Target, a lipid/polyisoprenoid-binding YceI-like domain-containing protein: MTKHLLNSTLVAVALTLAGAAHAAPLKVDATKSAVSATFKQLNVPVEAKFKKFTATLDFDPAKPAEGRASVDIDVTSFDLGDAEYNKEVQKKEWFNGAQFPKATFVTSSIKPSAGAAAGTRFDVAGKLTIKGKSTDVSFPLAVKKEGAGQVFDGTLPIKRLTYNIGEGEWKDTGMVADEVSIKFHIVATP

Starting minibinder, 84 residues: SVKLSFMGFVLLQLVRLSMEITPDGEESLEIVRQARKRFRAYAKRRMAGSGDEEEIEEVEEEAEEVDEILDELEEEVYERMRAQ

Predicted complex (target, then binder):
């Protein structure tokens, strides 16, 4: 009889400690969300979309320091609007999607932006991994409340050659610019 | 018929896209010049780096086809400029 009461107390303490590790969890609505890349080829702008991605998003705009995000992007879903483009970018010179099918982003910090209205803009830092190469990145994040949920907008500038994307003949930055803008629009609800 | 490499396909598509995006014929002509220069350099490197006679012949045939298509696109740009 007495052993059961002690076991219940220990379980309650463990659950309390585990629960304190979370900010407010959100569910990403993939049908209303988008992640895209814009880059220039011979100074001509081209846009492509990542059709498949998943995210774990724990964020309360009143407590940004407790916020966390982990985003997994299926690079094999990269859509340039053309079957030959889509096939090529999965080759070893590009994403090497057979070996590196996912790009990932994991936050390291989320801080309010100076001078912005409370809860609307944040400076996000984290680790971006593409094609097995990880770098530290930072970008501004705009947050807007929408009904019971939140909308997240941002643009992350990267340099593709940092991640060995476009090797060989494609290292020519006059042919394909090194600069790539990753644009995201994320709709999330509790 | 000549099958285009990805490089040939991309360069030709960029020329066509530039003609849709900008009304400035001089900008489109510059992109034609860059596409031609870059494909010729690419073809030369492919042939110099290849020990396969069939690959060399394929690259040569593609280079002729790309030059012909670029000539046609360049003339189309000139026609649009004259019509303005």
């Amino acid at each position: 009889m007495t052993k059961h009461l002690l076991n219940s107390t220990l379980v309650a303490v463990a659950l309390t400690l585990a629960g304190a590790a979370h900010a407010a969890p959100l569910k990403v609505d993939a049908t209303k969300s988008a992640v895209s890349a814009t880059f220039k080829q011979l100074n001509v702008p081209v846009e492509a979309k990542f059709k498949k991605f998943t995210a774990t998003l724990d964020f309360d705009p009143a407590k940004p320091a407790e916020g966390r995000a982990s985003v997994d992007i299926d690079v094999t879903s990269f859509d340039l609007g053309d079957a030959e483009y889509n096939k090529e970018v999965q080759k070893k010179e590009w994403f090497n999607g057979a070996q590196f099918p996912k790009a990932t982003f994991v936050t390291s910090s989320i801080k309010p932006s100076a001078g912005a209205a409370a809860g609307t803009r944040f400076d996000v830092a984290g680790k971006l991994t593409i094609k097995g190469k990880s770098t530290d990145v930072s970008f501004p994040l705009a947050v807007k409340k929408e009904g019971a949920g939140q909308v997240f907008d941002g643009t992350l500038p990267i340099k593709r050659l940092t991640y060995n994307i476009g090797e060989g003949e494609w290292k020519d930055t006059g042919m394909v610019a090194d600069e790539v803008s990753i644009k995201f629009h994320i709709v999330a609800t509790p | 018929s000549v099958k285009l490499s990805f490089m040939g396909f991309v360069l030709l598509q960029l020329v066509r896209l530039s003609m849709e995006i900008t009304p400035d014929g001089e900008e489109s002509l510059e992109i034609v010049r860059q596409a031609r220069k870059r494909f010729r350099a690419y073809a030369k490197r492919r042939m110099a780096g290849s020990g396969d006679e069939e690959e060399i012949e394929e690259v040569e045939e593609e280079a002729e086809e790309v030059d012909e298509i670029l000539d046609e696109l360049e003339e189309e740009v000139y026609e649009r400029m004259r019509a303005q």

The binder met the target with two helices. Helix 1 laid hydrophobic side chains across target Y85, W170 and M175 and along the stretch from Q41 to P45. Helix 2 shared part of that surface and formed salt bridges with target E169 and D172. All structures and binding effects described here were computed, and none is an experimental finding.

## Variant 1: F9W

Binder F9, on helix 1, rested against target D82 and Y85. The F9W variant showed essentially unchanged predicted binding. Tryptophan kept Y85 but left D82, so the larger ring apparently added nothing useful, and the starting design remained the parent.

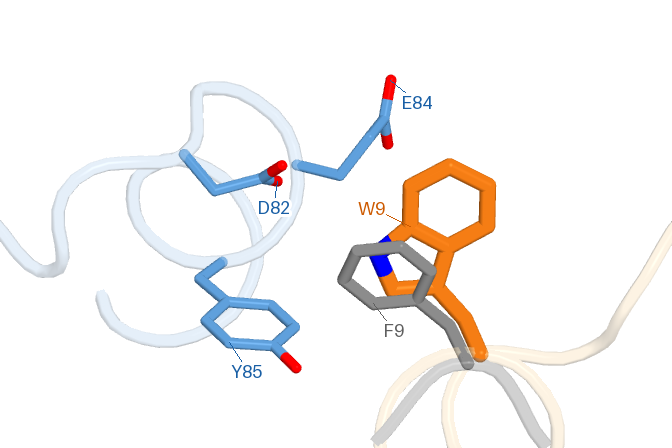
F9W near target D82, E84 and Y85, with the old side chain gray, the new one orange and target residues blue. The close-ups each come from a single predicted structure, whose polar contacts are dashed; the description keeps to bonds found in a majority of the models.

## Variant 2: Y42V

On binder helix 2, Y42 lay against target E169. With valine there, engagement was predicted to be impaired, and the mutation was dropped. The complex could not be modelled reliably, but a short, β-branched residue would probably fall short of E169 and is also a modest helix former.

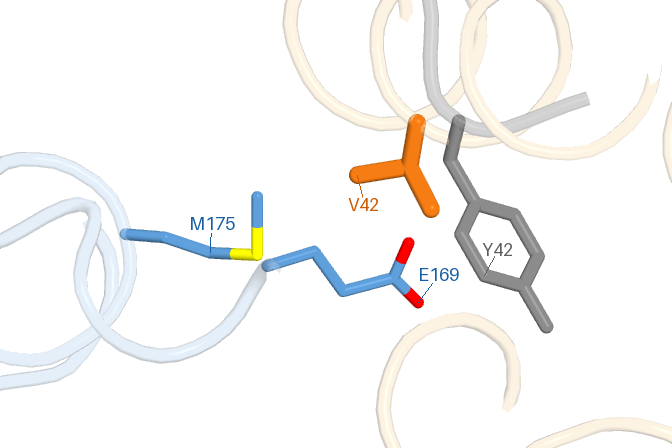
Y42V beside target E169 and M175.

## Variant 3: F9M

Methionine next replaced binder F9, the ring against target D82 and Y85. This yielded a tighter predicted binder, which became the parent. M9 contacted target E84 and made a backbone hydrogen bond with Y85, while binder Q13 settled against Y85. A slender, flexible side chain may fit this target helix better than either aromatic ring.

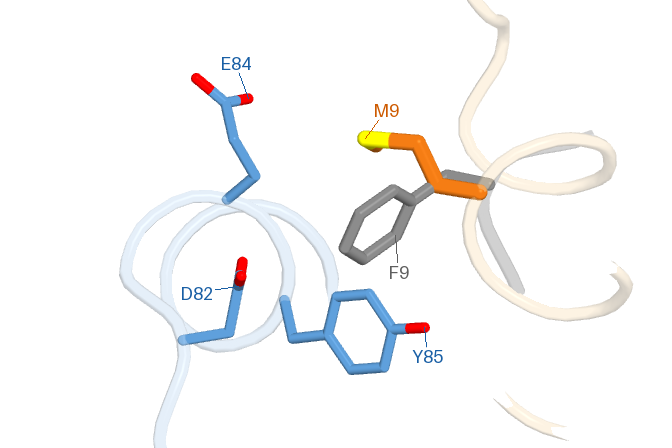
F9M beside target D82, E84 and Y85.

## Variant 4: A35Y

Binder A35, on helix 2, only grazed target L42. It was changed to tyrosine, and the outcome was a steep decline in predicted binding, so alanine stayed. No dependable arrangement of the complex emerged. Most likely the ring found too little room beside L42, as a light contact need not imply spare space.

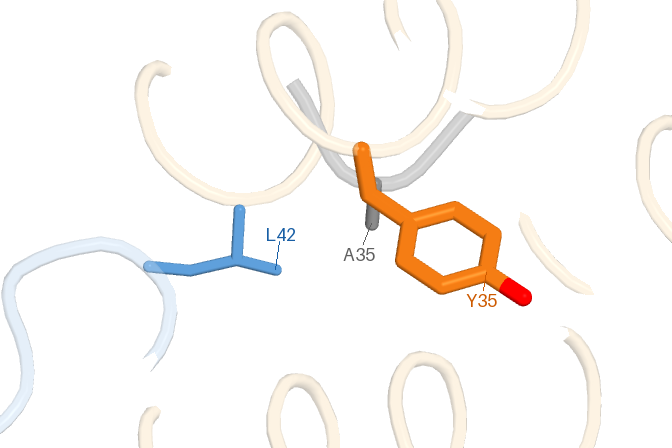
A35Y next to target L42.

## Variant 5: I21T

Binder I21, on helix 1, touched target P45. With threonine in its place, predicted affinity stayed about level. T21 held no lasting contact with the target, which suggests that this hydrophobic contact at the edge of the site contributed little. The parent kept isoleucine.

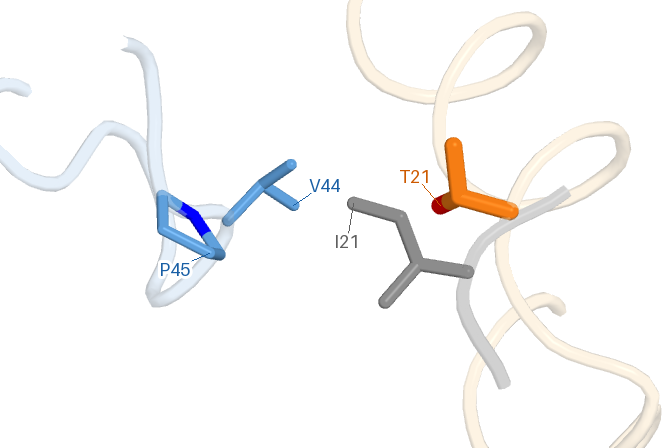
I21T near target V44 and P45.

## Variant 6: Q34R

Binder Q34, on helix 2, leaned on target L42. Following Q34R, the binder was predicted to bind far more weakly, and glutamine was retained. The variant's placement was too uncertain for its contacts to be read, but a longer, charged side chain may be hard to accommodate against that leucine.

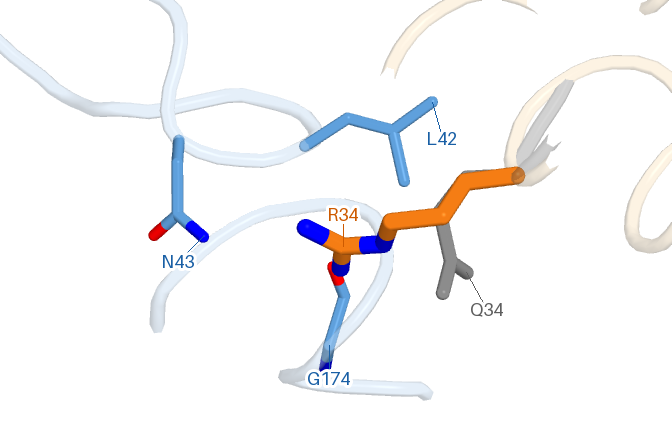
Q34R superimposed on the parent's bound position, with target L42, N43 and G174.

## Variant 7: L14A

In the middle of helix 1, binder L14 contacted target Q41, L42 and V44. The L14A variant showed far better predicted binding and became the parent, carrying F9M with it.

Alanine still touched Q41 and L42, though not V44. Binder V10 now reached target Q41, and binder F6 reached target V89, while binder M9 lost its backbone hydrogen bond and binder R38 left target L42. Leucine had probably propped the helix away from the target, and trimming it allowed a better seating.

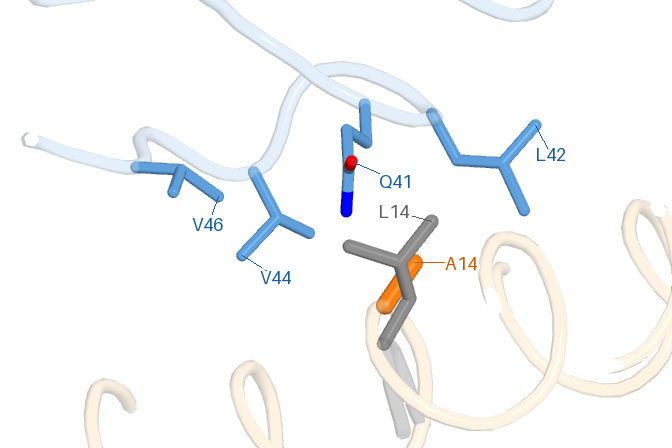
L14A among target Q41, L42, V44 and V46.

## Variant 8: Y42F

This mutation removed the hydroxyl from binder Y42, the neighbour of target E169. Predicted engagement was preserved, and the parent was unchanged. Phenylalanine still lay against E169. Given the decline with valine, the ring seems to matter here and the hydroxyl to be dispensable.

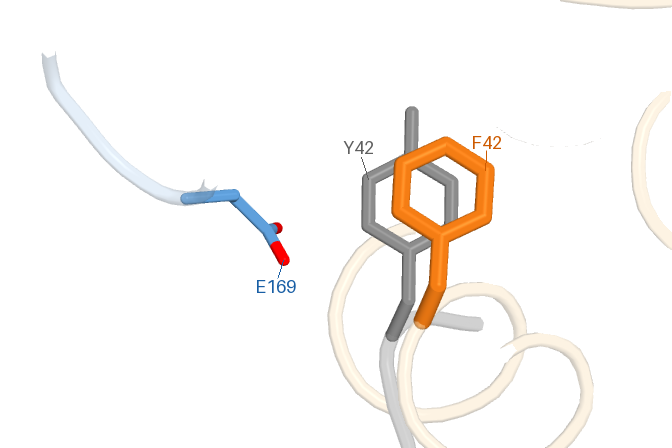
Y42F alongside target E169.

## Variant 9: V66F

Binder V66 sat on helix 3, without persistent contact with the target. V66F yielded a binder predicted to be about equivalent to the parent and was not kept. Phenylalanine also stayed off the target, which probably explains the indifference, although binder R38 regained its contact with target L42.

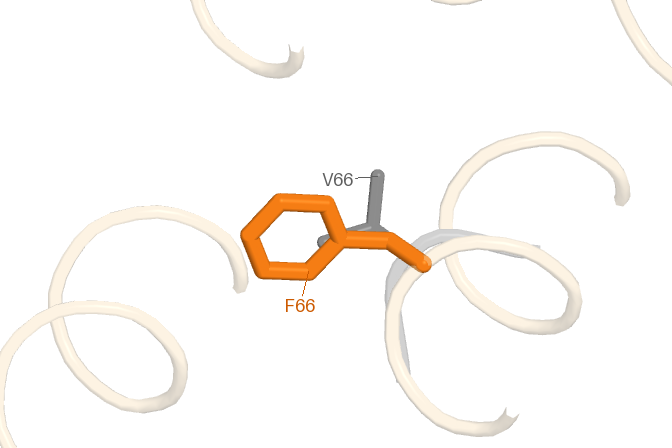
V66F, with no target residue near enough to be drawn.

## Variant 10: R38H

Binder R38, on helix 2, formed a salt bridge with target D172 and touched G174 and M175. It was changed to histidine, with no real change in predicted binding, and the parent stood. H38 gave up the bridge and lay against target L42 and M175. Binder F6 and L11 lost target V89 and M175, respectively. The packing on L42 may have offset these losses.

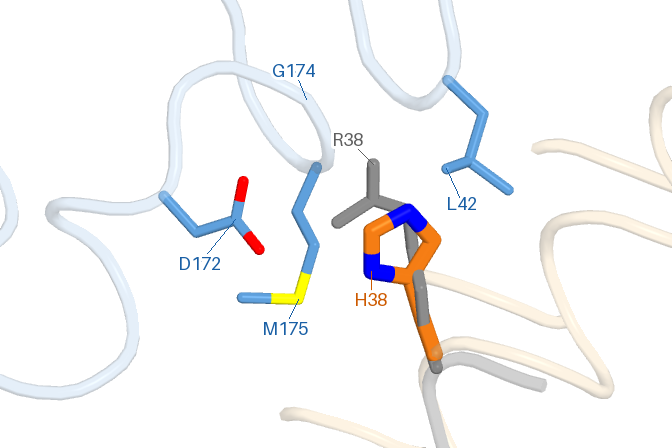
R38H among target L42, D172, G174 and M175.

## Variant 11: R38K

Lysine then replaced the same binder arginine, beside target D172, G174 and M175. Predicted affinity increased, and R38K joined F9M and L14A in the parent. K38 kept the salt bridge and M175 but left G174, and binder F6 lost target V89. These contacts do not explain the gain, though lysine's smaller charged group may pair with D172 with less crowding.

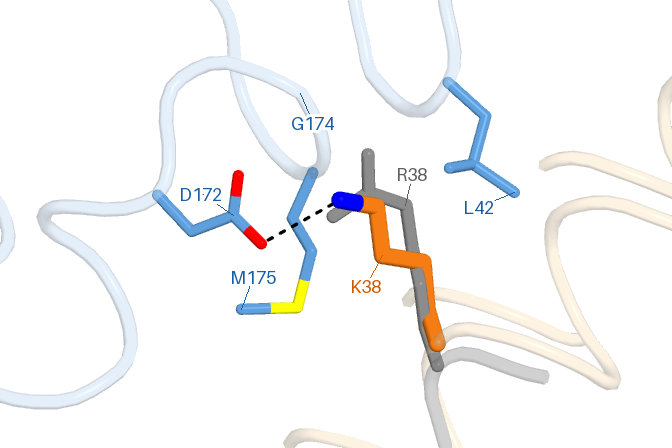
R38K among target L42, D172, G174 and M175.

## Variant 12: Q13N

Binder Q13, on helix 1, hydrogen bonded to target Q41 and Y85 and rested on the latter. Following Q13N, the binder was predicted to bind about as strongly as before. The shorter amide still touched Y85 but made neither bond, so those bonds may be worth little more than the ones to water that they replace. Glutamine stayed.

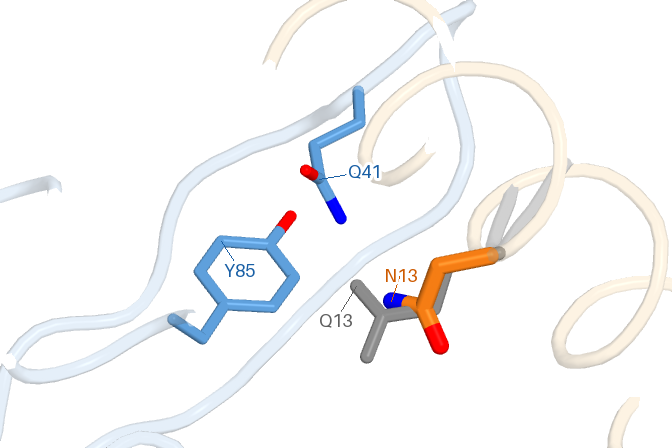
Q13N near target Q41 and Y85.

## Variant 13: A14S

Binder A14 sat against target Q41 and L42. The A14S variant showed much the same predicted binding and was not adopted. Serine kept both contacts and hydrogen bonded to Q41, binder V10 gained a backbone hydrogen bond with Q41, and binder F6 regained target V89. Small size seems to count for more here than added hydrogen bonds.

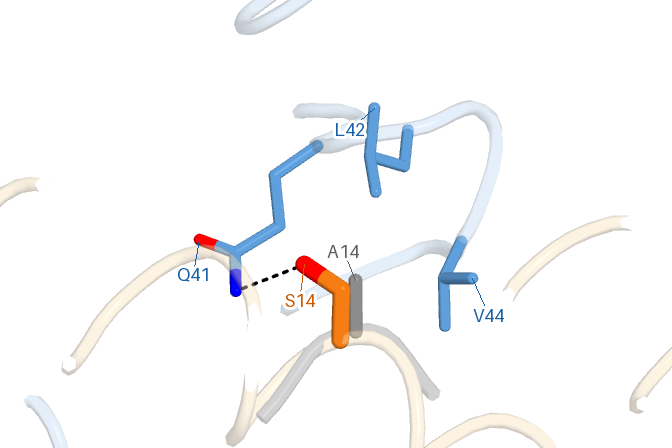
A14S beside target Q41, L42 and V44.

## Variant 14: Q13M

Methionine replaced binder Q13, removing the amide that bonded to target Q41 and Y85. Engagement was predicted to be preserved, and the parent kept glutamine. M13 lay against target L80 and Y85, binder F6 gained target V89, and binder V10 lost Y85. Nonpolar contact plausibly made up for whatever the amide had contributed.

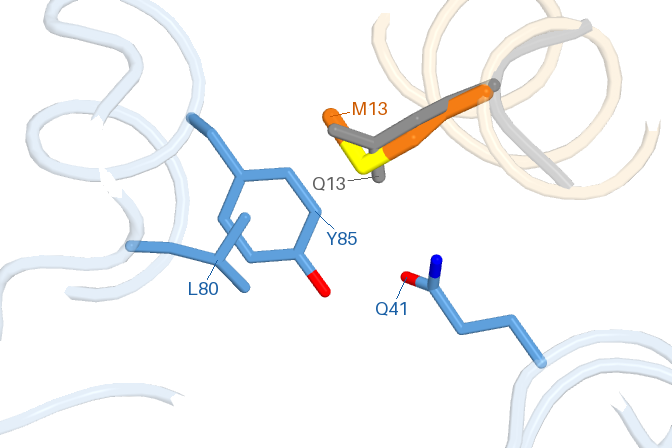
Q13M with target Q41, L80 and Y85.

## Variant 15: V10W

Binder V10, on helix 1, nestled among target Q41, Y85 and W170. With tryptophan there, predicted affinity decreased, so valine was retained. W10 exchanged Y85 for target F39 and V176 and added a backbone hydrogen bond with Q41, while binder M9 recovered its own with Y85. However, binder F6 lost target W94 and binder Q34 lost target L42. The bulky ring probably gained its contacts by disturbing the fit of both helices.

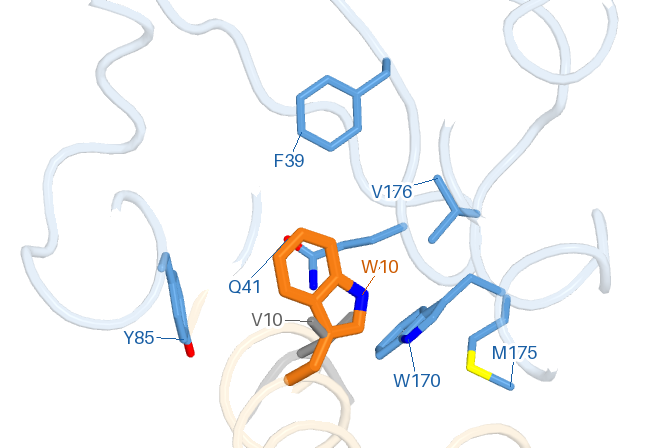
V10W among target F39, Q41, Y85, W170, M175 and V176.

## The final design and what the target favors

The best design combined F9M, L14A and R38K. It was predicted to bind far better than the start, and its interface was modelled with confidence.

Final sequence: SVKLSFMGMVLLQAVRLSMEITPDGEESLEIVRQARKKFRAYAKRRMAGSGDEEEIEEVEEEAEEVDEILDELEEEVYERMRAQ

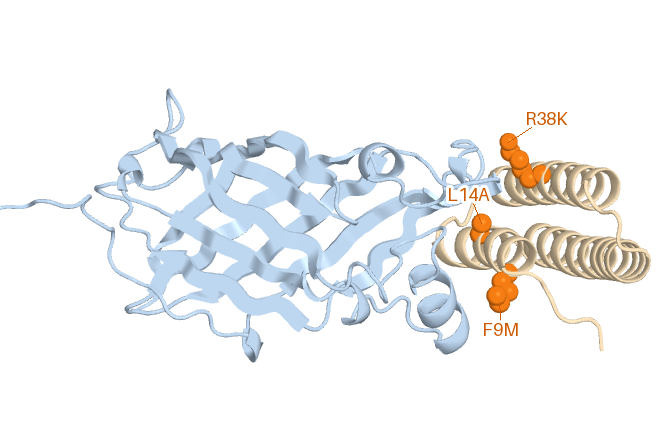
The final complex, with the target pale blue, the binder pale orange and the side chains changed by F9M, L14A and R38K as orange spheres.

The predictions favor a hydrophobic helix 1 without excess bulk. Binder F6, M7, V10 and L11 covered target Y85, W170, M175 and L42, though of these only V10 was varied. Binder position 14 did best with a small residue, alanine or serine, facing target Q41 and L42. Position 9 preferred methionine to an aromatic ring, and position 10 preferred valine to tryptophan.

On helix 2, the predictions favor lysine at 38 opposite target D172 and an aromatic ring at 42 against target E169, which also paired with the unvaried binder R45. Binder positions 13, 21 and 66 tolerated the mutations tried. The changes most to avoid were those enlarging the residues beside target L42, namely arginine at binder position 34 and tyrosine at 35, along with leucine at 14.